Client: The target is the GIY-YIG domain of UvrABC system protein C from Rickettsia conorii: ERSGVYRMFDVNKQVLYVGKAKNLKKRLTNYIKSNLDNKTLRMIANTCFLEYSITNSEVEALLLEAQLIKKFQPKFNI

The starting antibody Fv, with heavy (H:) and light (L:) chains each numbered sequentially, is: VH: QVQLQESGPGLVKPSQTLSLTCSFSGFSFDTPIFGVGWIRQPSGKGLEWLAHITGDDEKSYNPSLKSRLTISKDTSKNQVSLKITSVTAADTAVYFCAHLMPAIHLFTYWGQGTLVTVSS VL: DIQMTQSTSSLSASVGDRVTITCRASQSIDHYLNWYQQKPGKAVKLLIYYTSFLQSGVPSRFSGSGSGTDYTLTISSLQQEDFATYFCQQGRSTPLTFGQGTKLEIK

Predicted complex (target, then binder):
Amino acid sequence: ERSGVYRMFDVNKQVLYVGKAKNLKKRLTNYIKSNLDNKTLRMIANTCFLEYSITNSEVEALLLEAQLIKKFQPKFNI
Amino acid sequence: QVQLQESGPGLVKPSQTLSLTCSFSGFSFDTPIFGVGWIRQPSGKGLEWLAHITGDDEKSYNPSLKSRLTISKDTSKNQVSLKITSVTAADTAVYFCAHLMPAIHLFTYWGQGTLVTVSS
Amino acid sequence: DIQMTQSTSSLSASVGDRVTITCRASQSIDHYLNWYQQKPGKAVKLLIYYTSFLQSGVPSRFSGSGSGTDYTLTISSLQQEDFATYFCQQGRSTPLTFGQGTKLEIK
């Protein structure tokens, strides 16, 4: 129930997606909605691990997300 | 690597309770985007979904068996359990556990299955 | 409840053949249709999810299509390892239901 960044990983621990949220649990609940687009469906179907990094603020979450996207170049971002 | 393995009693007498355990590894389970389900298959027959549980403890049961089924999880052991009460010969089947993606009700990875025979 | 019907229980084919397996739902399932492969002594394997998406590691000779109530799995050039039983499964609503299976046998 806290702000932060999450990473989705495939079975080989390759980073598939980096996201951020004010409320991590609430954001993740949105992924179980029935009307996801095709890219998101493929991402979810390939995801085996989820890891979080809790941040002290939304600004810190935004900066960390940007750094991790640049670092990992995840398949499903942008 | 995702792995799931079922364990069960092999043989159960009619009217008793069948207890099954799914031990798994290779995926996160403490979130709403993942789940574990139980499916069974009588010899030479089709597949029947029994129940599933999500990482945030939301449970669903096949309504034709709901009064007899209990699903639970133990996150510290990476286990999901299923109990079926008052078993009969109709409950003889191979029992599978499987990784579930709840968003599209998809069973992505399956265990090898464990045979349970109900016989007096 | 949504019933899934695979009208063909057994199908004979030769290596190299194009094979189509059909699956019909008793009501529209809006592309929530998954295909699985089962071989004796092996874990069930996911092939296709949400009608047409290929699971990672599944050969491209497998494809899926359909809409509404009618769905198909196609194997474009059958290989020796493809002889198995194939199940469709709807993911639209609980209770989750499977077709009764189509066994693909060597001719």

Consultant: All structures and outcomes here are computed, and none is confirmed by experiment.

Client: True or false: H:M101Q would outperform the starting design.

Consultant: True, by a wide predicted margin. In CDR-H3, methionine rests against target I44. Glutamine touches I44 and A45 and hydrogen-bonds to the backbone of I44 and T47, suggesting that this helix end suits a polar neighbour. This design becomes the incumbent.

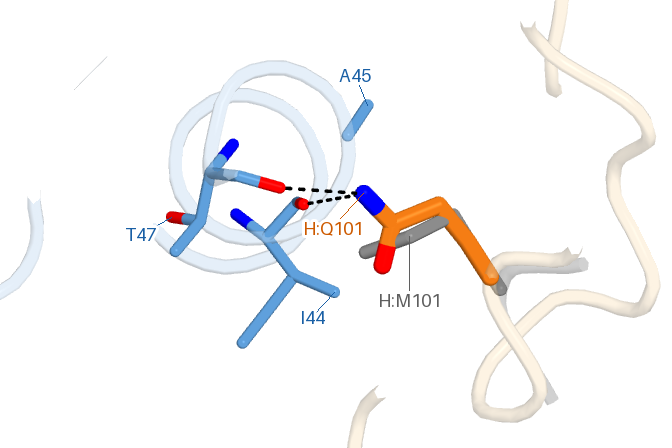
H:M101Q beside target I44, A45 and T47, with the old side chain gray, the new orange and the target blue. Each close-up shows one of several predicted models, with close polar atoms joined by dashes; only those that persist from model to model count as bonds in the text.

Client: What does H:Q101V/H:I104D/H:H105N, all in CDR-H3, do to binding?

Consultant: It weakens predicted binding. Valine still touches target I44 but cannot make glutamine's hydrogen bonds. H:D104 puts a charge against the target's hydrophobic L41, while position 105 has no lasting contact either way. Either of the first two changes could be responsible.

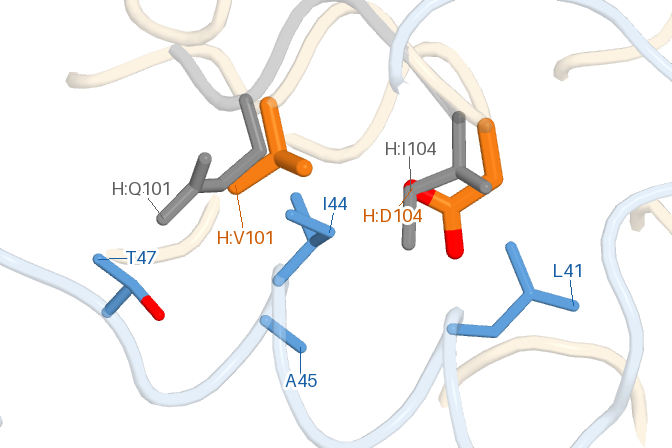
H:Q101V/H:I104D near target L41, I44, A45 and T47.

Client: Is the H:F107L variant predicted to be the better binder?

Consultant: No, it is predicted comparable. Neither side chain at this CDR-H3 position settles against the target, and new contacts elsewhere bring no clear benefit.

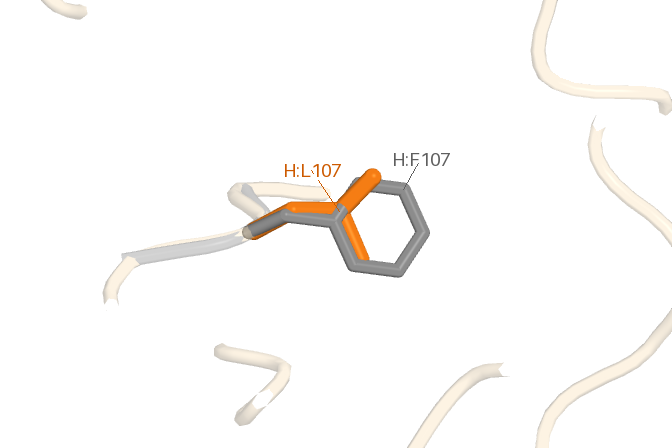
H:F107L, with no target residue close enough to draw.

Client: Would you expect H:A103F to destabilise the complex?

Consultant: Yes, severe destabilisation is predicted. This CDR-H3 alanine sits against target I32. Phenylalanine reaches I44 too, but CDR-H1 loses packing with target L28 and a hydrogen bond to L50. The ring may displace the neighbouring loop.

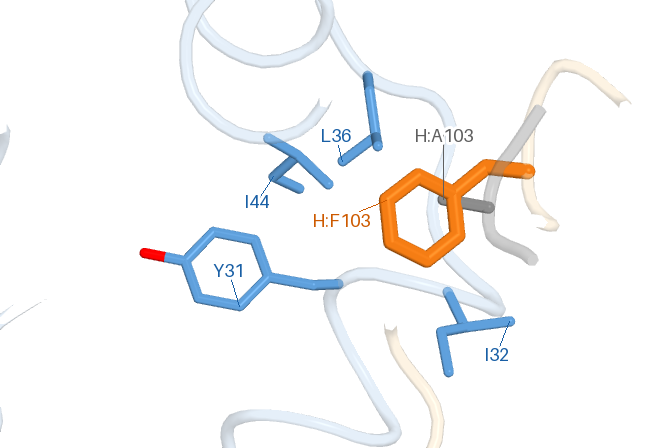
H:A103F among target Y31, I32, L36 and I44.

Client: I only have budget for variants that improve binding. Does L:F53Q qualify?

Consultant: It doesn't; predicted binding goes down. The CDR-L2 ring spans target N38, L41 and R42, whereas glutamine retains only R42. A broad aromatic face probably covers this helix better.

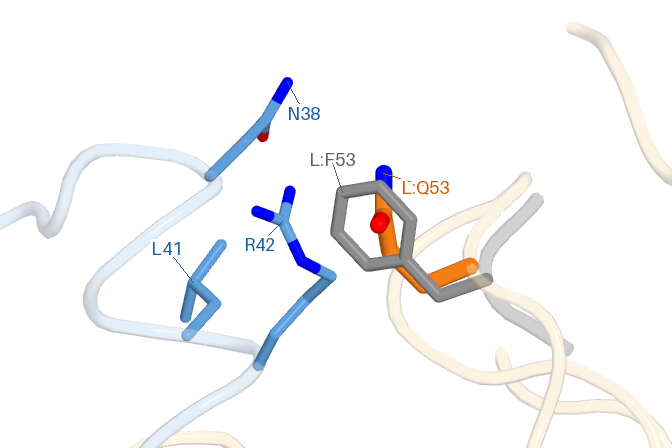
L:F53Q beside target N38, L41 and R42.

Client: Will H:V36I/H:Q101S/L:Y32K let the binder engage the target more strongly?

Consultant: Yes, slightly more strongly in the prediction. Serine gives up glutamine's hydrogen bonds and only grazes target I44 and A45, so those bonds appear dispensable here. Position 36 in CDR-H1 makes no stable contact before or after, and L:K32 in CDR-L1 loses tyrosine's faint touch on target N35. Meanwhile, H:F34 gains target L50 and H:I104 gains A45. No single change can take the credit, and all three enter the incumbent.

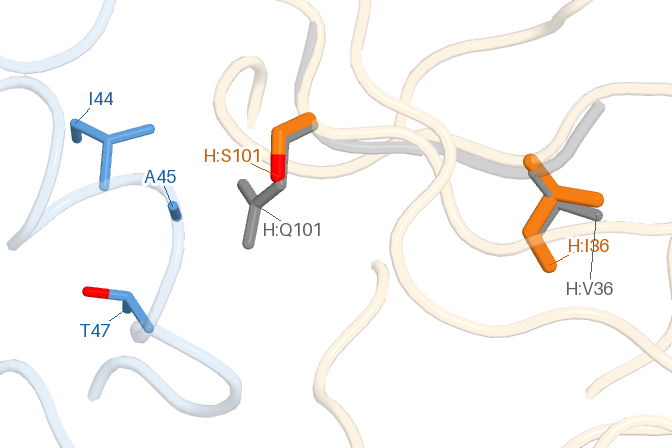
H:Q101S/H:V36I with target I44, A45 and T47.

Client: True or false: H:F27M would outperform the incumbent.

Consultant: False, a tie is predicted. Both side chains lie against target C48 from CDR-H1, so that contact seems not to need a ring.

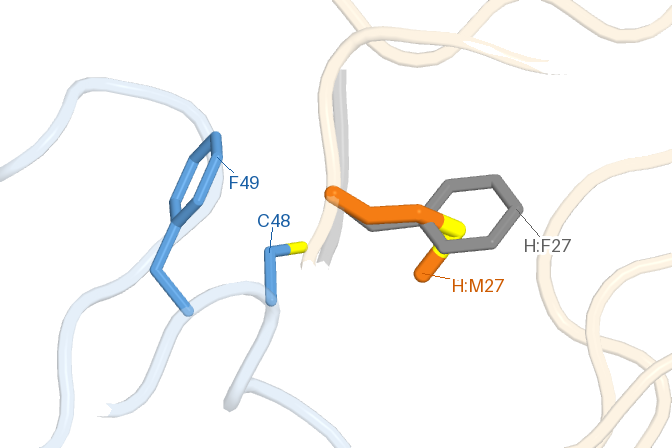
H:F27M beside target C48 and F49.

Client: What does H:S28I do to binding?

Consultant: It weakens modelled binding. This CDR-H1 serine forms a backbone-to-backbone hydrogen bond with C48 in a target strand. Isoleucine touches F49 instead, and H:F34 loses target L50. A branched, hydrophobic side chain may fit poorly along this strand.

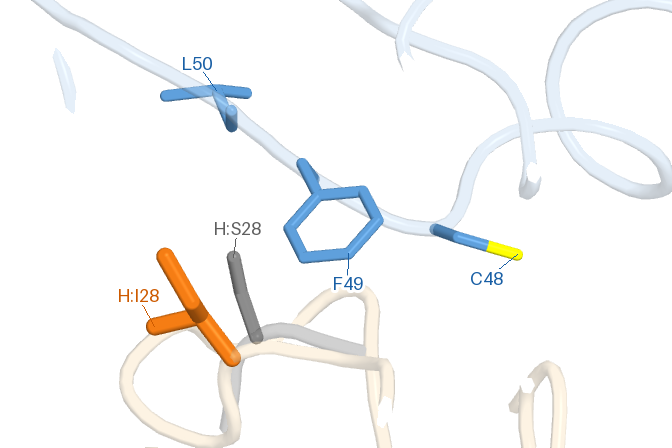
H:S28I alongside target C48, F49 and L50.

Client: Is H:P102Y/H:A103F/L:Y50M predicted to be the better binder?

Consultant: No, it is predicted far worse. In the incumbent, H:P102 skims target I32, H:A103 rests on it, and L:Y50 in CDR-L2 meets L41. The variant cannot be placed reliably on the target, so contacts cannot explain the result, although H:A103F is a suspect from its earlier showing.

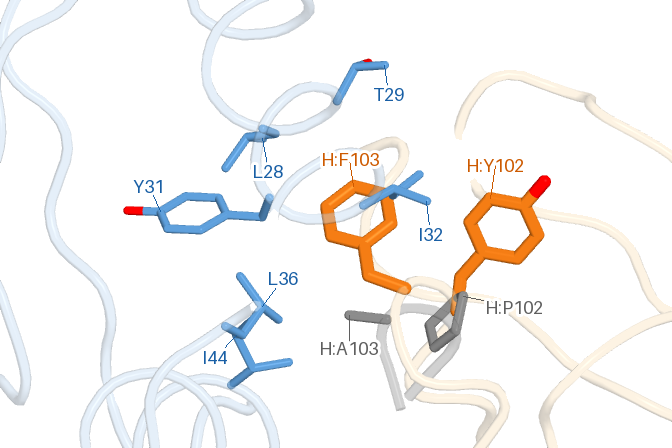
H:A103F/H:P102Y with target L28, T29, Y31, I32, L36 and I44.

Client: Would you expect H:Y109F to destabilise the complex?

Consultant: No, predicted stability stays about the same. The CDR-H3 tyrosine brushes target V11 and C48, while phenylalanine sits more firmly on C48. The hydroxyl seems to matter little.

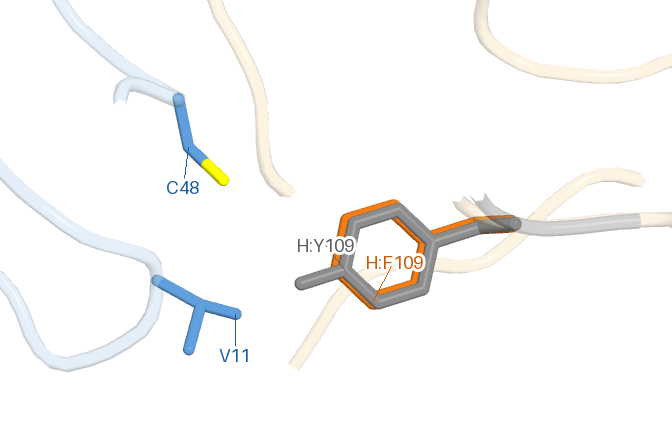
H:Y109F near target V11 and C48.

Client: Does H:G26W qualify for my budget?

Consultant: It doesn't; computed binding falls. Tryptophan presses on target C48 and F49, which the CDR-H1 glycine hardly reaches. However, H:F27 shifts from C48 to F49, and H:S28 loses its backbone bond to C48. The added bulk probably disturbs the loop's alignment with the strand.

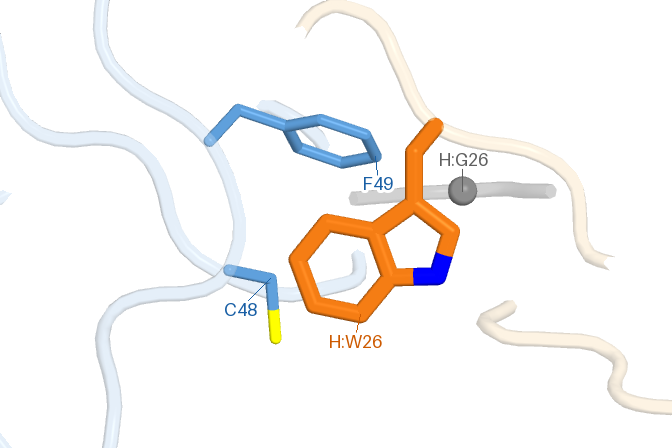
H:G26W by target C48 and F49, with the old binder laid onto the new pose.

Client: Will H:S28V/H:P32I/L:Y50F let the binder engage more strongly?

Consultant: No, less strongly, as modelled. H:V28 keeps the backbone bond to target C48 and adds F49. H:I32 in CDR-H1 keeps target L28 and adds I32. L:F50 stays on target L41, though H:I104 loses it. These contacts reveal no clear culprit, but a branched residue at position 28 again accompanies a decline.

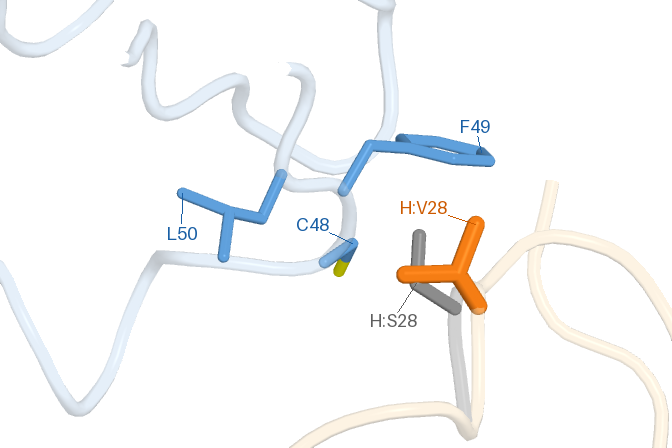
H:S28V alongside target C48, F49 and L50.

Client: True or false: H:A103F alone would outperform the present incumbent.

Consultant: False, it is predicted to underperform. The ring extends alanine's contact with target I32 to L28 and Y31, and H:D56 gains a salt bridge with target K25. Those gains do not explain the loss; crowding remains a plausible inference.

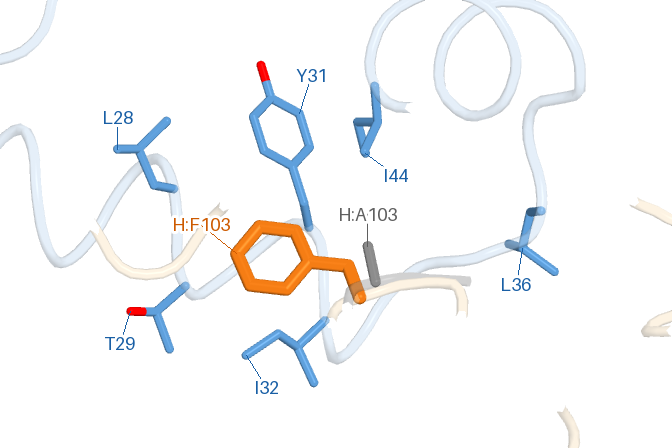
H:A103F among target L28, T29, Y31, I32, L36 and I44.

Client: What does H:F27L/H:I33L/L:F53D do to binding?

Consultant: It greatly weakens predicted binding. H:L27 loosens the contact with target C48, while H:L33 in CDR-H1 preserves those with L28 and I32. L:D53 forms a salt bridge with target R42 but loses N38. Removing that ring may hurt, as it does with glutamine, though the changes cannot be separated.

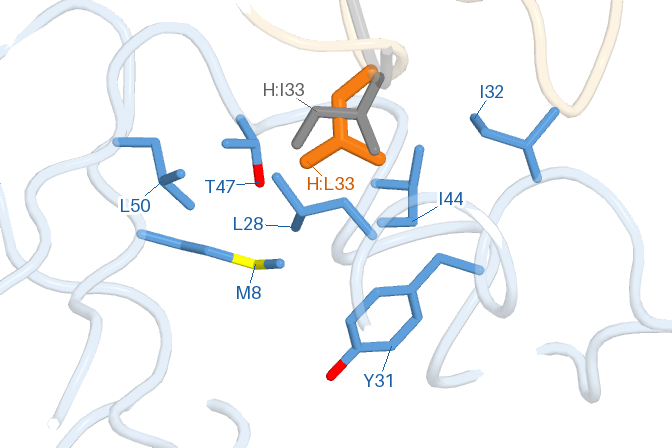
H:I33L among target M8, L28, Y31, I32, I44, T47 and L50.

Client: Is H:F34H predicted to be the better binder?

Consultant: No, it is predicted comparable. The CDR-H1 phenylalanine lies along target T47 through L50. Histidine covers only T47 and C48 but hydrogen-bonds to the T47 backbone, perhaps offsetting the lost packing.

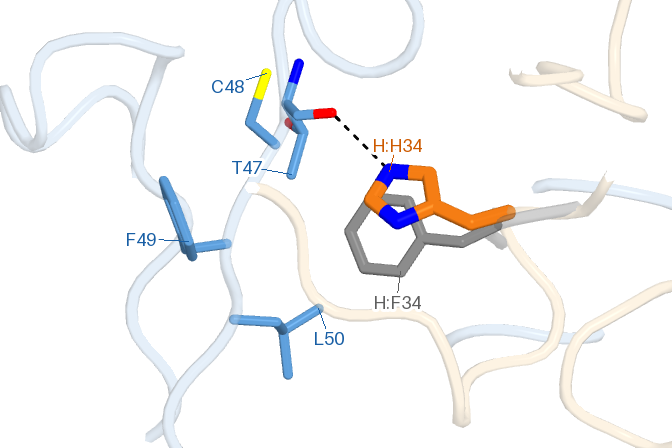
H:F34H against target T47, C48, F49 and L50.

Client: Would you expect H:F27Y to destabilise the complex?

Consultant: No, computed stability holds steady. Tyrosine keeps the contact with target C48 and adds a hydrogen bond to the T47 backbone, which may only repay the cost of taking its hydroxyl out of water.

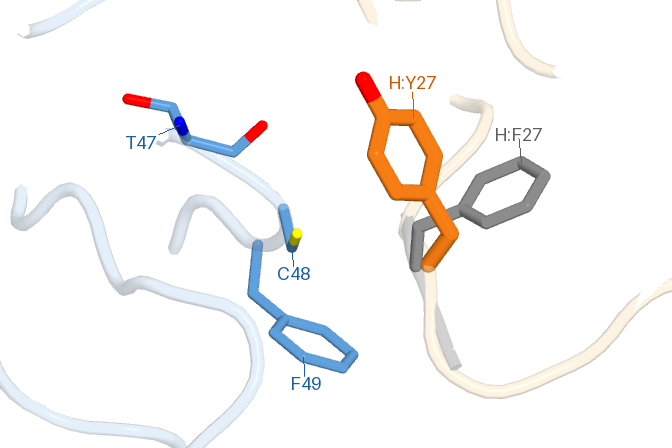
H:F27Y beside target T47, C48 and F49.

Client: And does H:P32L qualify for my budget?

Consultant: It qualifies; predicted binding goes up. Proline touches only target L28, whereas leucine spans K25, L28 and I32 along one helix face. H:Y109 also gains target C48. Leucine's reach and nonpolar surface probably suit that face, and the change is kept.

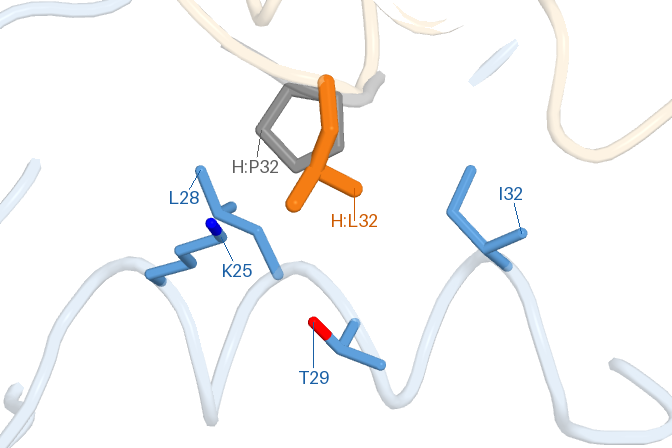
H:P32L against target K25, L28, T29 and I32.

Client: Which design comes out best overall?

Consultant: That one, carrying H:P32L/H:V36I/H:M101S/L:Y32K and predicted to bind far better than the start, with a confidently modelled interface: VH: QVQLQESGPGLVKPSQTLSLTCSFSGFSFDTLIFGIGWIRQPSGKGLEWLAHITGDDEKSYNPSLKSRLTISKDTSKNQVSLKITSVTAADTAVYFCAHLSPAIHLFTYWGQGTLVTVSS VL: DIQMTQSTSSLSASVGDRVTITCRASQSIDHKLNWYQQKPGKAVKLLIYYTSFLQSGVPSRFSGSGSGTDYTLTISSLQQEDFATYFCQQGRSTPLTFGQGTKLEIK

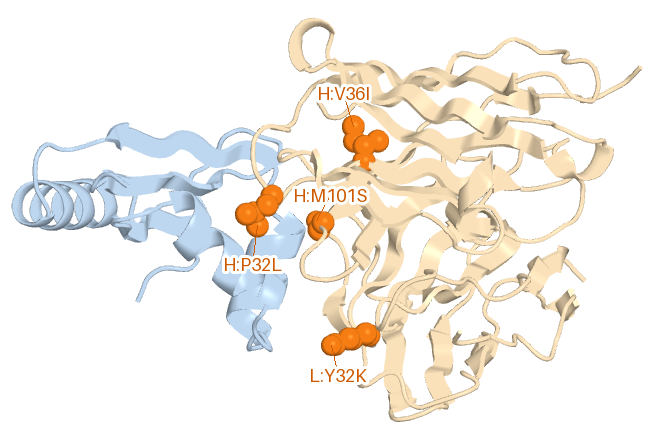
The final complex, with the target pale blue, the binder pale orange and side chains that differ from the start as orange spheres.

Client: What does this target want from a binder?

Consultant: The predictions favor backbone pairing with its strand and nonpolar cover over its helices. At the strand, a small H:S28 hydrogen-bonds to target C48 and L50, flanked by H:F27, H:F34 and H:Y109. These flanks have latitude: methionine or tyrosine at 27, histidine at 34 and phenylalanine at 109 each tie.

On the helix bearing target K25, L28 and I32, they favor leucine at H:32, alongside H:T31, H:I33 and a small H:A103. Target N38 through A45 is covered by H:I104, H:L106, L:Y49, L:Y50 and L:F53, where the ring is preferred. At H:101, designs with polar glutamine or serine fare best, though serine appears only with other changes.

They disfavor large rings at H:26 and H:103, branched hydrophobic residues at H:28, and polar replacements for L:F53. Extra contacts, even salt bridges, do not by themselves mean better predicted binding.